Q: A tryptophan sits on a strand of this target, near a proline-rich loop. What is the protein, and what is meant to bind it?

A: It is a DUF4189 domain-containing protein from Gammaproteobacteria, possibly just one domain of it, and its partner is a 65-residue minibinder. Every structure and outcome here is a model's prediction, with no experiment behind it.

Q: Then these are the sequences we start from.

Target: MQCLPDDPQYNQSAPPRPTGEWIKTWGAIAGSNATGESGAVVGKFSESEAREAALRLCAEGAAKDCKVNLVYRNQCAAVVSSKTDSFFQGAESEEIALDLAMTNCEKLGSPCSVIYSACTDPVFRKY

Starting binder: GIKLEDFEWEEIDKDAYATNYKGIMMALYKSKDGVYLVERPQNGEWWYAKNEEEALKIILKVLKL

Co-folded model of the target and the binder:
Amino acid sequence: MQCLPDDPQYNQSAPPRPTGEWIKTWGAIAGSNATGESGAVVGKFSESEAREAALRLCAEGAAKDCKVNLVYRNQCAAVVSSKTDSFFQGAESEEIALDLAMTNCEKLGSPCSVIYSACTDPVFRKY
Amino acid sequence: GIKLEDFEWEEIDKDAYATNYKGIMMALYKSKDGVYLVERPQNGEWWYAKNEEEALKIILKVLKL
């Protein structure tokens, strides 16, 4: 492409779009150490909304000790677990979050598996 | 090769489309004069493209395809 200025990292305000804007969203992951139950959300418009929704999902069953393990915005997250430990990782891509979480889990020498991954994608809001 | 229609586009508004390829979002806006705006909504990077072929080149570069 031949354009001036056309540098992709050029710090410009968003181009004038006639119809809307992208709204960054929040996500959260909650879990129970006692029962292993969990709740995870994305697409929320505030940190508090994301935290509350994740806790509500975690507590839908028998869990009494749900807590938020990770809250994140405009990025991705992953959870990797062994039998005894869980690793919660945020990163700018799902792949990076998974790789970091898995690497950290594997340092303990126990078998690890992927439990969850997601991204808090922006949502287009029409004016 | 890969073509624009090979992506799963959602019409988000008139002449505005978005896709998500393996966690990377791309948006495409078509103007009346045939110029395209290409955007990565997650970080606000954007480009002009003179036509569809140039828009595709930008998308492929961002997606590392």
């Amino acid at each position: 492409m031949q354009c001036l200025p056309d540098d992709p990292q050029y710090n410009q305000s968003a181009p004038p779009r006639p119809t809307g804007e992208w709204i960054k969203t929040w996500g959260a992951i909650a879990g129970s150490n006692a029962t292993g139950e969990s709740g995870a959300v994305v697409g929320k418009f505030s940190e508090s909304e994301a935290r509350e929704a994740a806790l509500r999902l975690c507590a839908e069953g028998a869990a009494k000790d749900c807590k938020v393990n990770l809250v994140y915005r405009n990025q991705c997250a992953a959870v990797v677990s062994s039998k005894t430990d869980s690793f919660f990782q945020g990163a700018e891509s799902e792949e990076i979050a998974l790789d970091l979480a898995m690497t950290n889990c594997e340092k303990l020498g126990s078998p690890c598996s992927v439990i969850y991954s997601a991204c808090t994608d922006p949502v287009f809001r029409k004016y | 090769g890969i073509k624009l229609e090979d992506f799963e586009w959602e019409e988000i508004d008139k002449d505005a489309y978005a896709t998500n390829y393996k966690g990377i979002m791309m948006a495409l806006y078509k103007s009346k004069d045939g110029v395209y705006l290409v955007e990565r909504p997650q970080n606000g990077e954007w480009w002009y493209a003179k036509n569809e072929e140039e828009a595709l080149k930008i998308i492929l570069k961002v997606l590392k395809l």

How do they meet?

A: That tryptophan is the target's W22. The binder's I12, A18, M25 and P41 pack against it, while its Y29 and E39 hydrogen-bond to it. Each round makes one change to the working design, the best binder so far, and is judged against it.

Q: Does predicted binding get worse or better with E54R?

A: Worse, most likely. Position 54, on the binder's helix, has no lasting contact with the target as either residue. Yet the pose shifts, and the binder's E39 loses its salt bridge to target R17. The charge reversal may act indirectly.

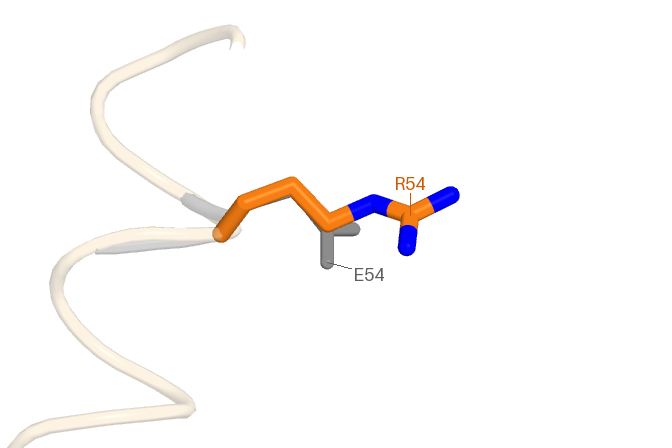
E54R, with the old binder laid onto the new pose, the old side chain gray and the new one orange; target residues, blue in close-ups, are too distant to appear. Here and below, any dashes link polar atoms that lie close in one sampled model; the description keeps to bonds found in a majority of the models.

Q: Is binding gained or reduced with E54A?

A: Neither; it is predicted to be about unchanged. Alanine makes no steady contact either, and the binder's W47 leaves target P8 at no evident cost. The glutamate seems dispensable, so we can suspect the added arginine in the previous round. The starting design stays.

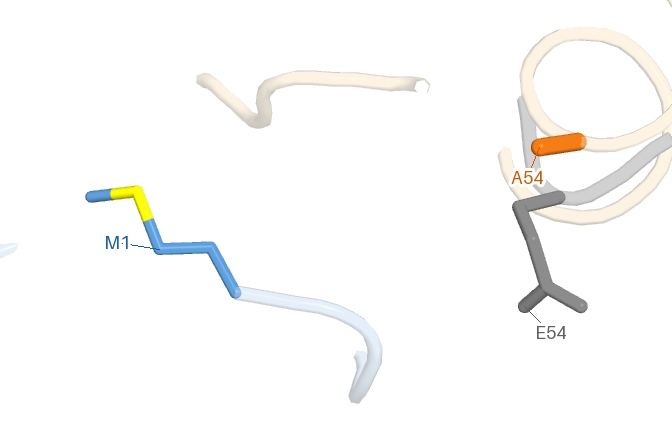
E54A, with target M1.

Q: Is complex formation favoured or disfavoured by W46F?

A: Neither, in the model. The binder's W46, on its fifth strand, rests against target P15, and the smaller phenylalanine gives that up. The contact appears to contribute little, and the change is left behind.

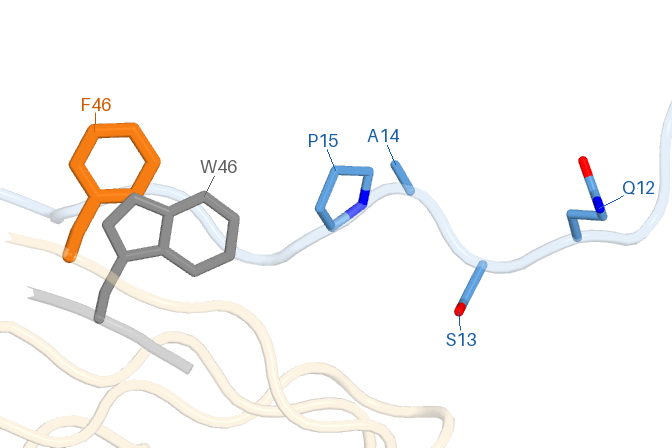
W46F, with target Q12, S13, A14 and P15.

Q: Does Q42N make this a better binder?

A: Yes, it is predicted to. This binder loop residue keeps its backbone hydrogen bond to target N74 and its packing on P122. One carbon shorter, it trades a hydrogen bond to target D121 for one to the backbone of N74, which may seat the loop better. The binder's R40 also gains a salt bridge with target E92. Q42N joins the working design.

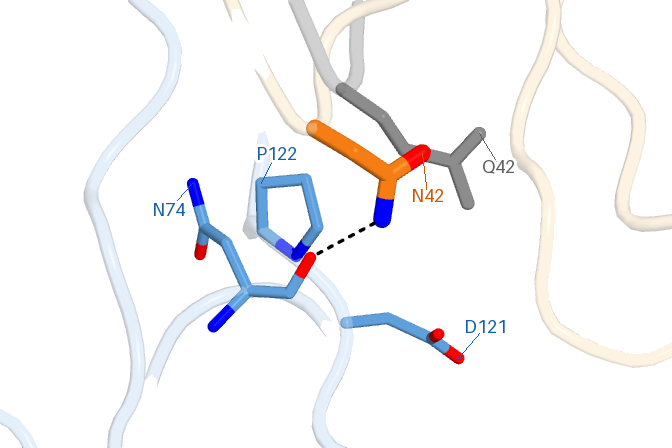
Q42N, with target N74, D121 and P122.

Q: Is the W46K variant a stronger binder?

A: Yes, it is computed to be stronger. In the working design, the tryptophan hydrogen-bonds to target Q9 and packs against Q9 and P15; lysine only grazes P18. The pose shifts, releasing target P5 and P8, while the binder's Y29 and S31 settle on P16 and its L37 on P18. The benefit probably comes from this new seating on the proline-rich loop. W46K is carried forward.

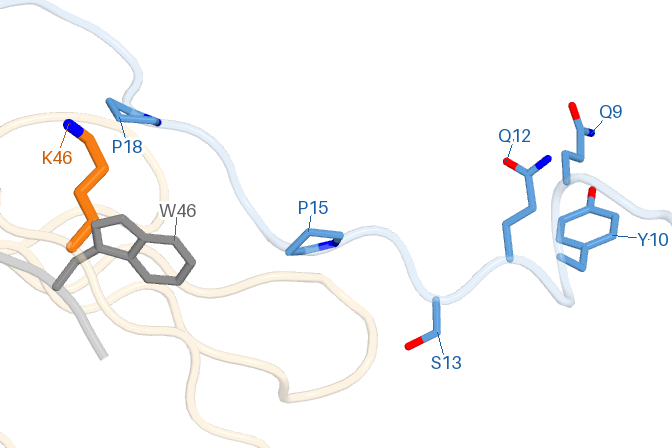
W46K, with target Q9, Y10, Q12, S13, P15 and P18.

Q: Does binding get worse or better with A27R?

A: Much worse, by the prediction. A27, on the binder's third strand, lies just within reach of target W22. With arginine the model finds no reliable arrangement for the complex, so new contacts can't be read. Presumably a long, charged side chain has no room where a methyl group fitted.

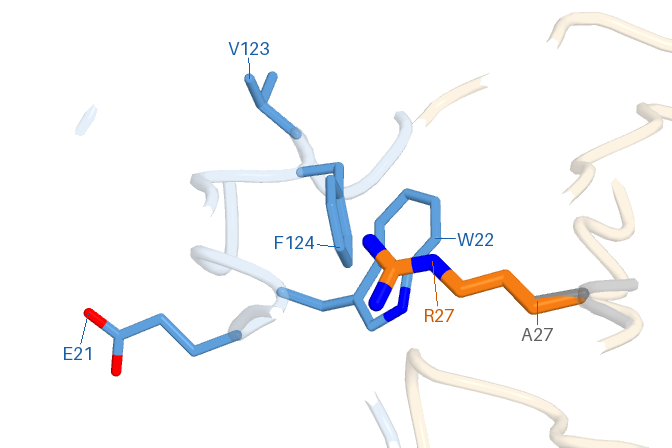
A27R laid onto the earlier design's pose, with target E21, W22, V123 and F124.

Q: Is binding gained or reduced with R40N?

A: Reduced, in the prediction. R40, on the binder's fourth strand, forms a salt bridge with target E92; asparagine, short and neutral, holds on to nothing. The binder's K22 and I24 also lose contact with target E94 and S93, suggesting that this whole edge loosens.

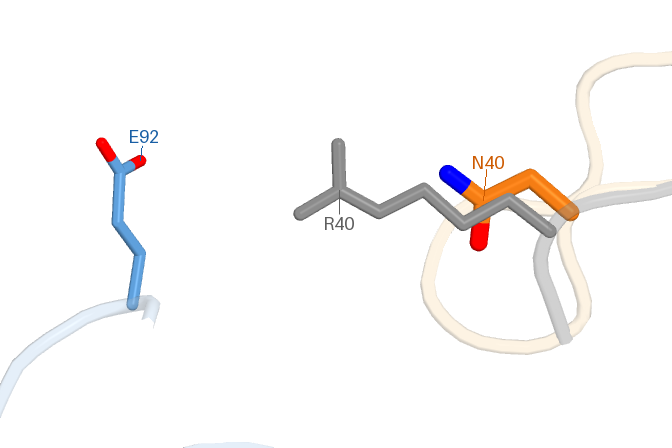
R40N, with target E92.

Q: Is complex formation favoured or disfavoured by S31V?

A: Strongly disfavoured, the model says. S31, on the binder's third strand, fits against target P16, whereas valine only brushes P15. The binder's Y29 and L37 come off P16 too. A branched side chain may be too wide here, holding the target's loop away.

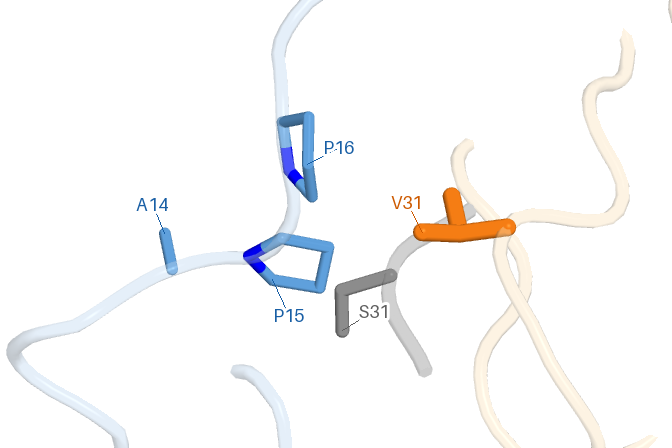
S31V, with target A14, P15 and P16.

Q: Does R40Y make this a better binder?

A: No, a worse one is expected. Tyrosine is large but uncharged, and loses the salt bridge to target E92 without finding another partner. The binder's N42 also slips off target P122 and the backbone of N74. Bulk seems no substitute for charge, and R40 stays.

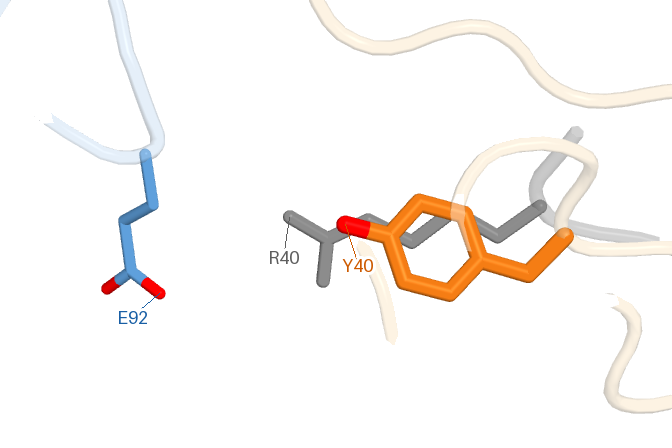
R40Y, with target E92.

Q: Is the I12W variant a stronger binder?

A: No, it is predicted to be far weaker. I12, on the binder's first strand, nestles against target W22 and F124. With tryptophan, no dependable pose emerges. Both side chains are hydrophobic, so the likely problem is fitting a broad indole beside those aromatic rings.

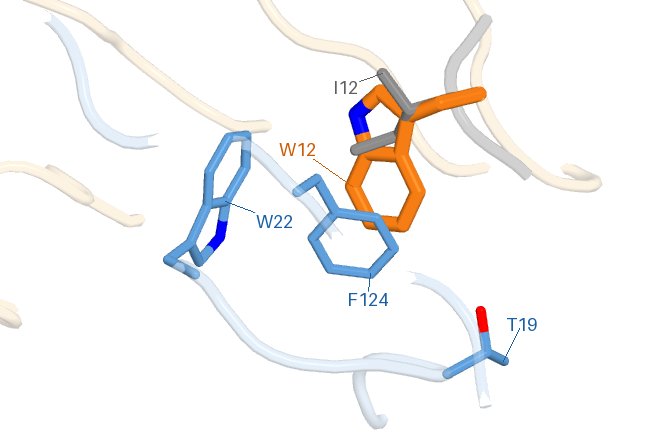
I12W, with target T19, W22 and F124.

Q: Does binding get worse or better with N42S?

A: Far worse, most likely. The binder's asparagine hydrogen-bonds with target N74 and packs against P122, while serine hardly reaches either. Since asparagine also beats glutamine, this loop position seems to need an amide of just that length.

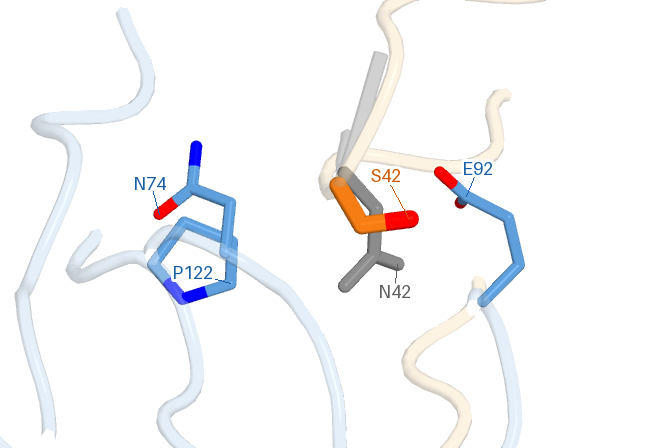
N42S, with target N74, E92 and P122.

Q: Is binding gained or reduced with L37R?

A: Predicted binding is sharply reduced. L37, on the binder's fourth strand, lies across target P16, R17 and P18. Arginine keeps the prolines but loses R17, whose like charge may repel it. The binder's E39 and N42 also lose hydrogen bonds to target W22 and the backbone of N74.

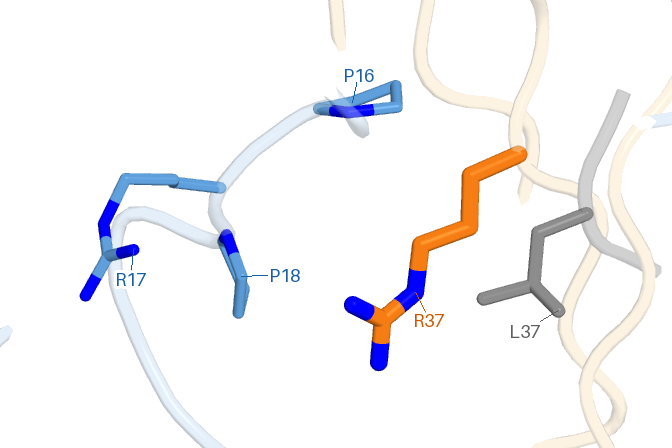
L37R, with target P16, R17 and P18.

Q: Is complex formation favoured or disfavoured by K64R?

A: Neither; computed formation is about the same. K64, near the binder's C-terminus, forms a salt bridge with target E92, while arginine merely skims I96. That bridge appears expendable, perhaps because the binder's R40 also pairs with E92. The working design keeps its lysine.

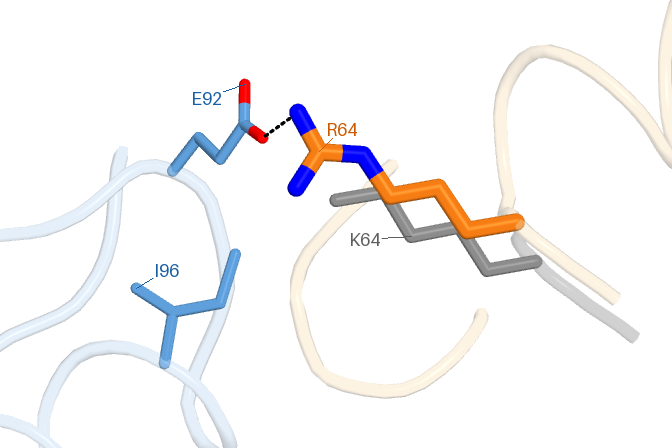
K64R, with target E92 and I96.

Q: Does S31T make this a better binder?

A: No, the prediction is for a worse one. Threonine still packs against target P16, but the binder's Y29 loses that proline. The penalty is milder than with valine, so keeping the hydroxyl may help, though both branched residues seem to crowd the spot.

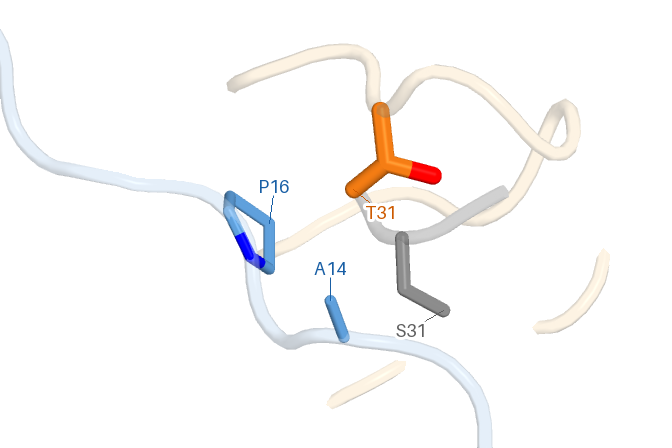
S31T, with target A14 and P16.

Q: Is the L37Q variant a stronger binder?

A: No, it is modelled as much weaker. Of leucine's partners on the target, glutamine retains P16 but loses R17 and P18, and the binder's Y29 leaves P18 as well. Glutamine is neutral, so charge alone can't explain both results at 37. The target's loop probably prefers leucine's compact, nonpolar surface.

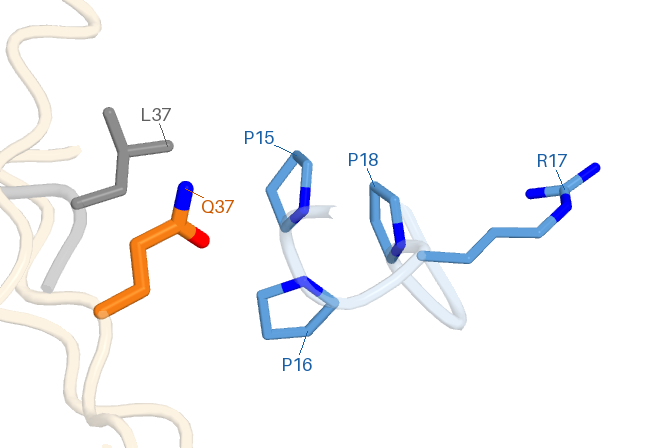
L37Q, with target P15, P16, R17 and P18.

Q: Does binding get worse or better with V35S?

A: Better, most likely. V35, on the binder's fourth strand, only brushes target P15 and P16, and serine just grazes P16. The gains come nearby: the binder's S31 hydrogen-bonds to the backbone of target A14, and its Y29 trades P16 for R17 and F124. Removing bulk may let the target's loop settle more comfortably. V35S enters the working design.

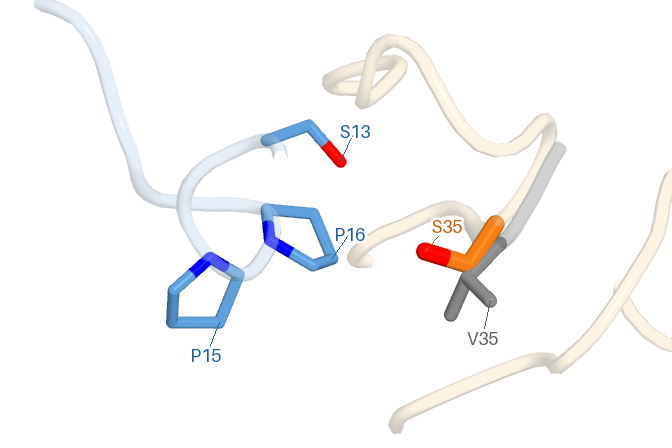
V35S, with target S13, P15 and P16.

Q: Is binding gained or reduced with P41V?

A: Greatly reduced, according to the model. P41, in a binder loop, packs on target W22. Valine keeps that contact and adds P122, but the neighbouring N42 loses its hydrogen bond to the backbone of target N74, though it gains another to that residue. The contacts hardly explain so large a drop; proline's rigid ring may hold the loop in shape.

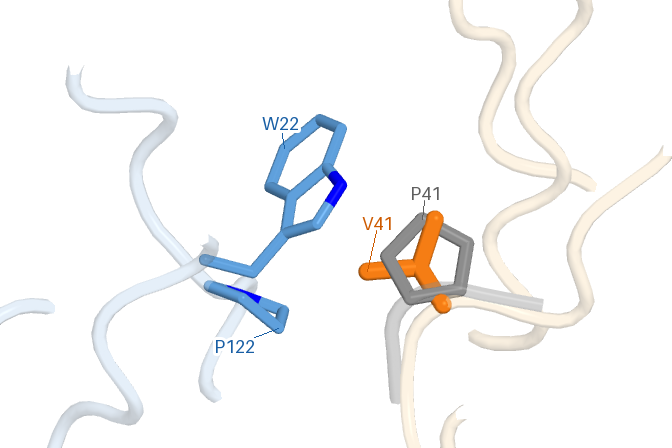
P41V, with target W22 and P122.

Q: Is complex formation favoured or disfavoured by R40S?

A: Disfavoured, in the prediction. Serine cannot make the salt bridge to target E92, and the binder's N42 lets go of the backbone of N74. A new salt bridge between binder D13 and target K126 doesn't make up for it. Asparagine, tyrosine and serine all fall short here, which points to arginine's charge and reach.

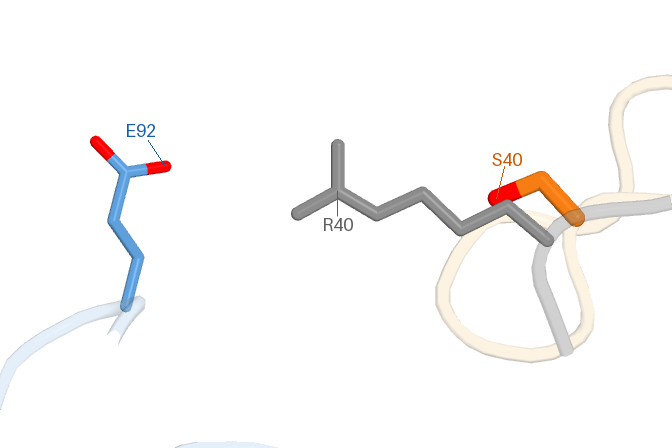
R40S, with target E92.

Q: Which design comes out best overall?

A: The one carrying V35S/Q42N/W46K. It is predicted to bind far better than the starting design, and its modelled interface is a confident one.

Final binder: GIKLEDFEWEEIDKDAYATNYKGIMMALYKSKDGSYLVERPNNGEKWYAKNEEEALKIILKVLKL

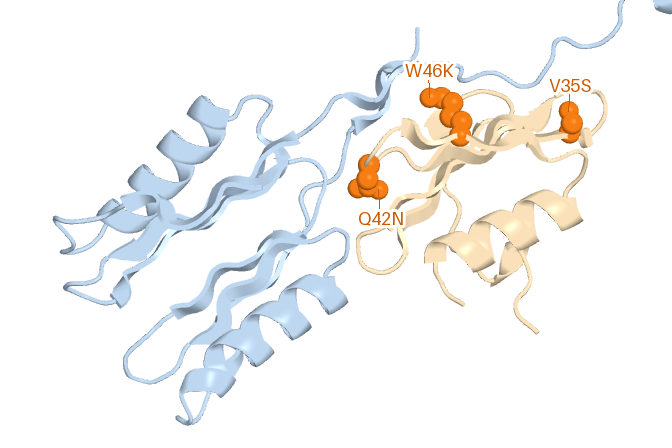
The whole final complex, with the target pale blue, the binder pale orange and the side chains that differ from the start as orange spheres.

Q: So what does this target want from a binder?

A: The predictions favour a close, mostly nonpolar fit around target W22, made by the binder's I12, A18, M25 and P41, with hydrogen bonds from its Y29 and E39. Of these, only I12 and P41 are varied, so the others' roles rest on contacts alone. Along the target's loop from A14 to P18, the binder does best with leucine at 37 and small serines at 31 and 35, and with lysine rather than tryptophan at 46. On the polar side, the predictions favour binder N42 reaching the backbone of target N74, and binder R40 pairing with target E92.

They argue against bulky replacements at binder positions 12 and 27, branching at 31, long polar side chains at 37, neutral ones at 40, and giving up the proline at 41 or the asparagine at 42. Even away from the interface, at 54, arginine carries a predicted cost.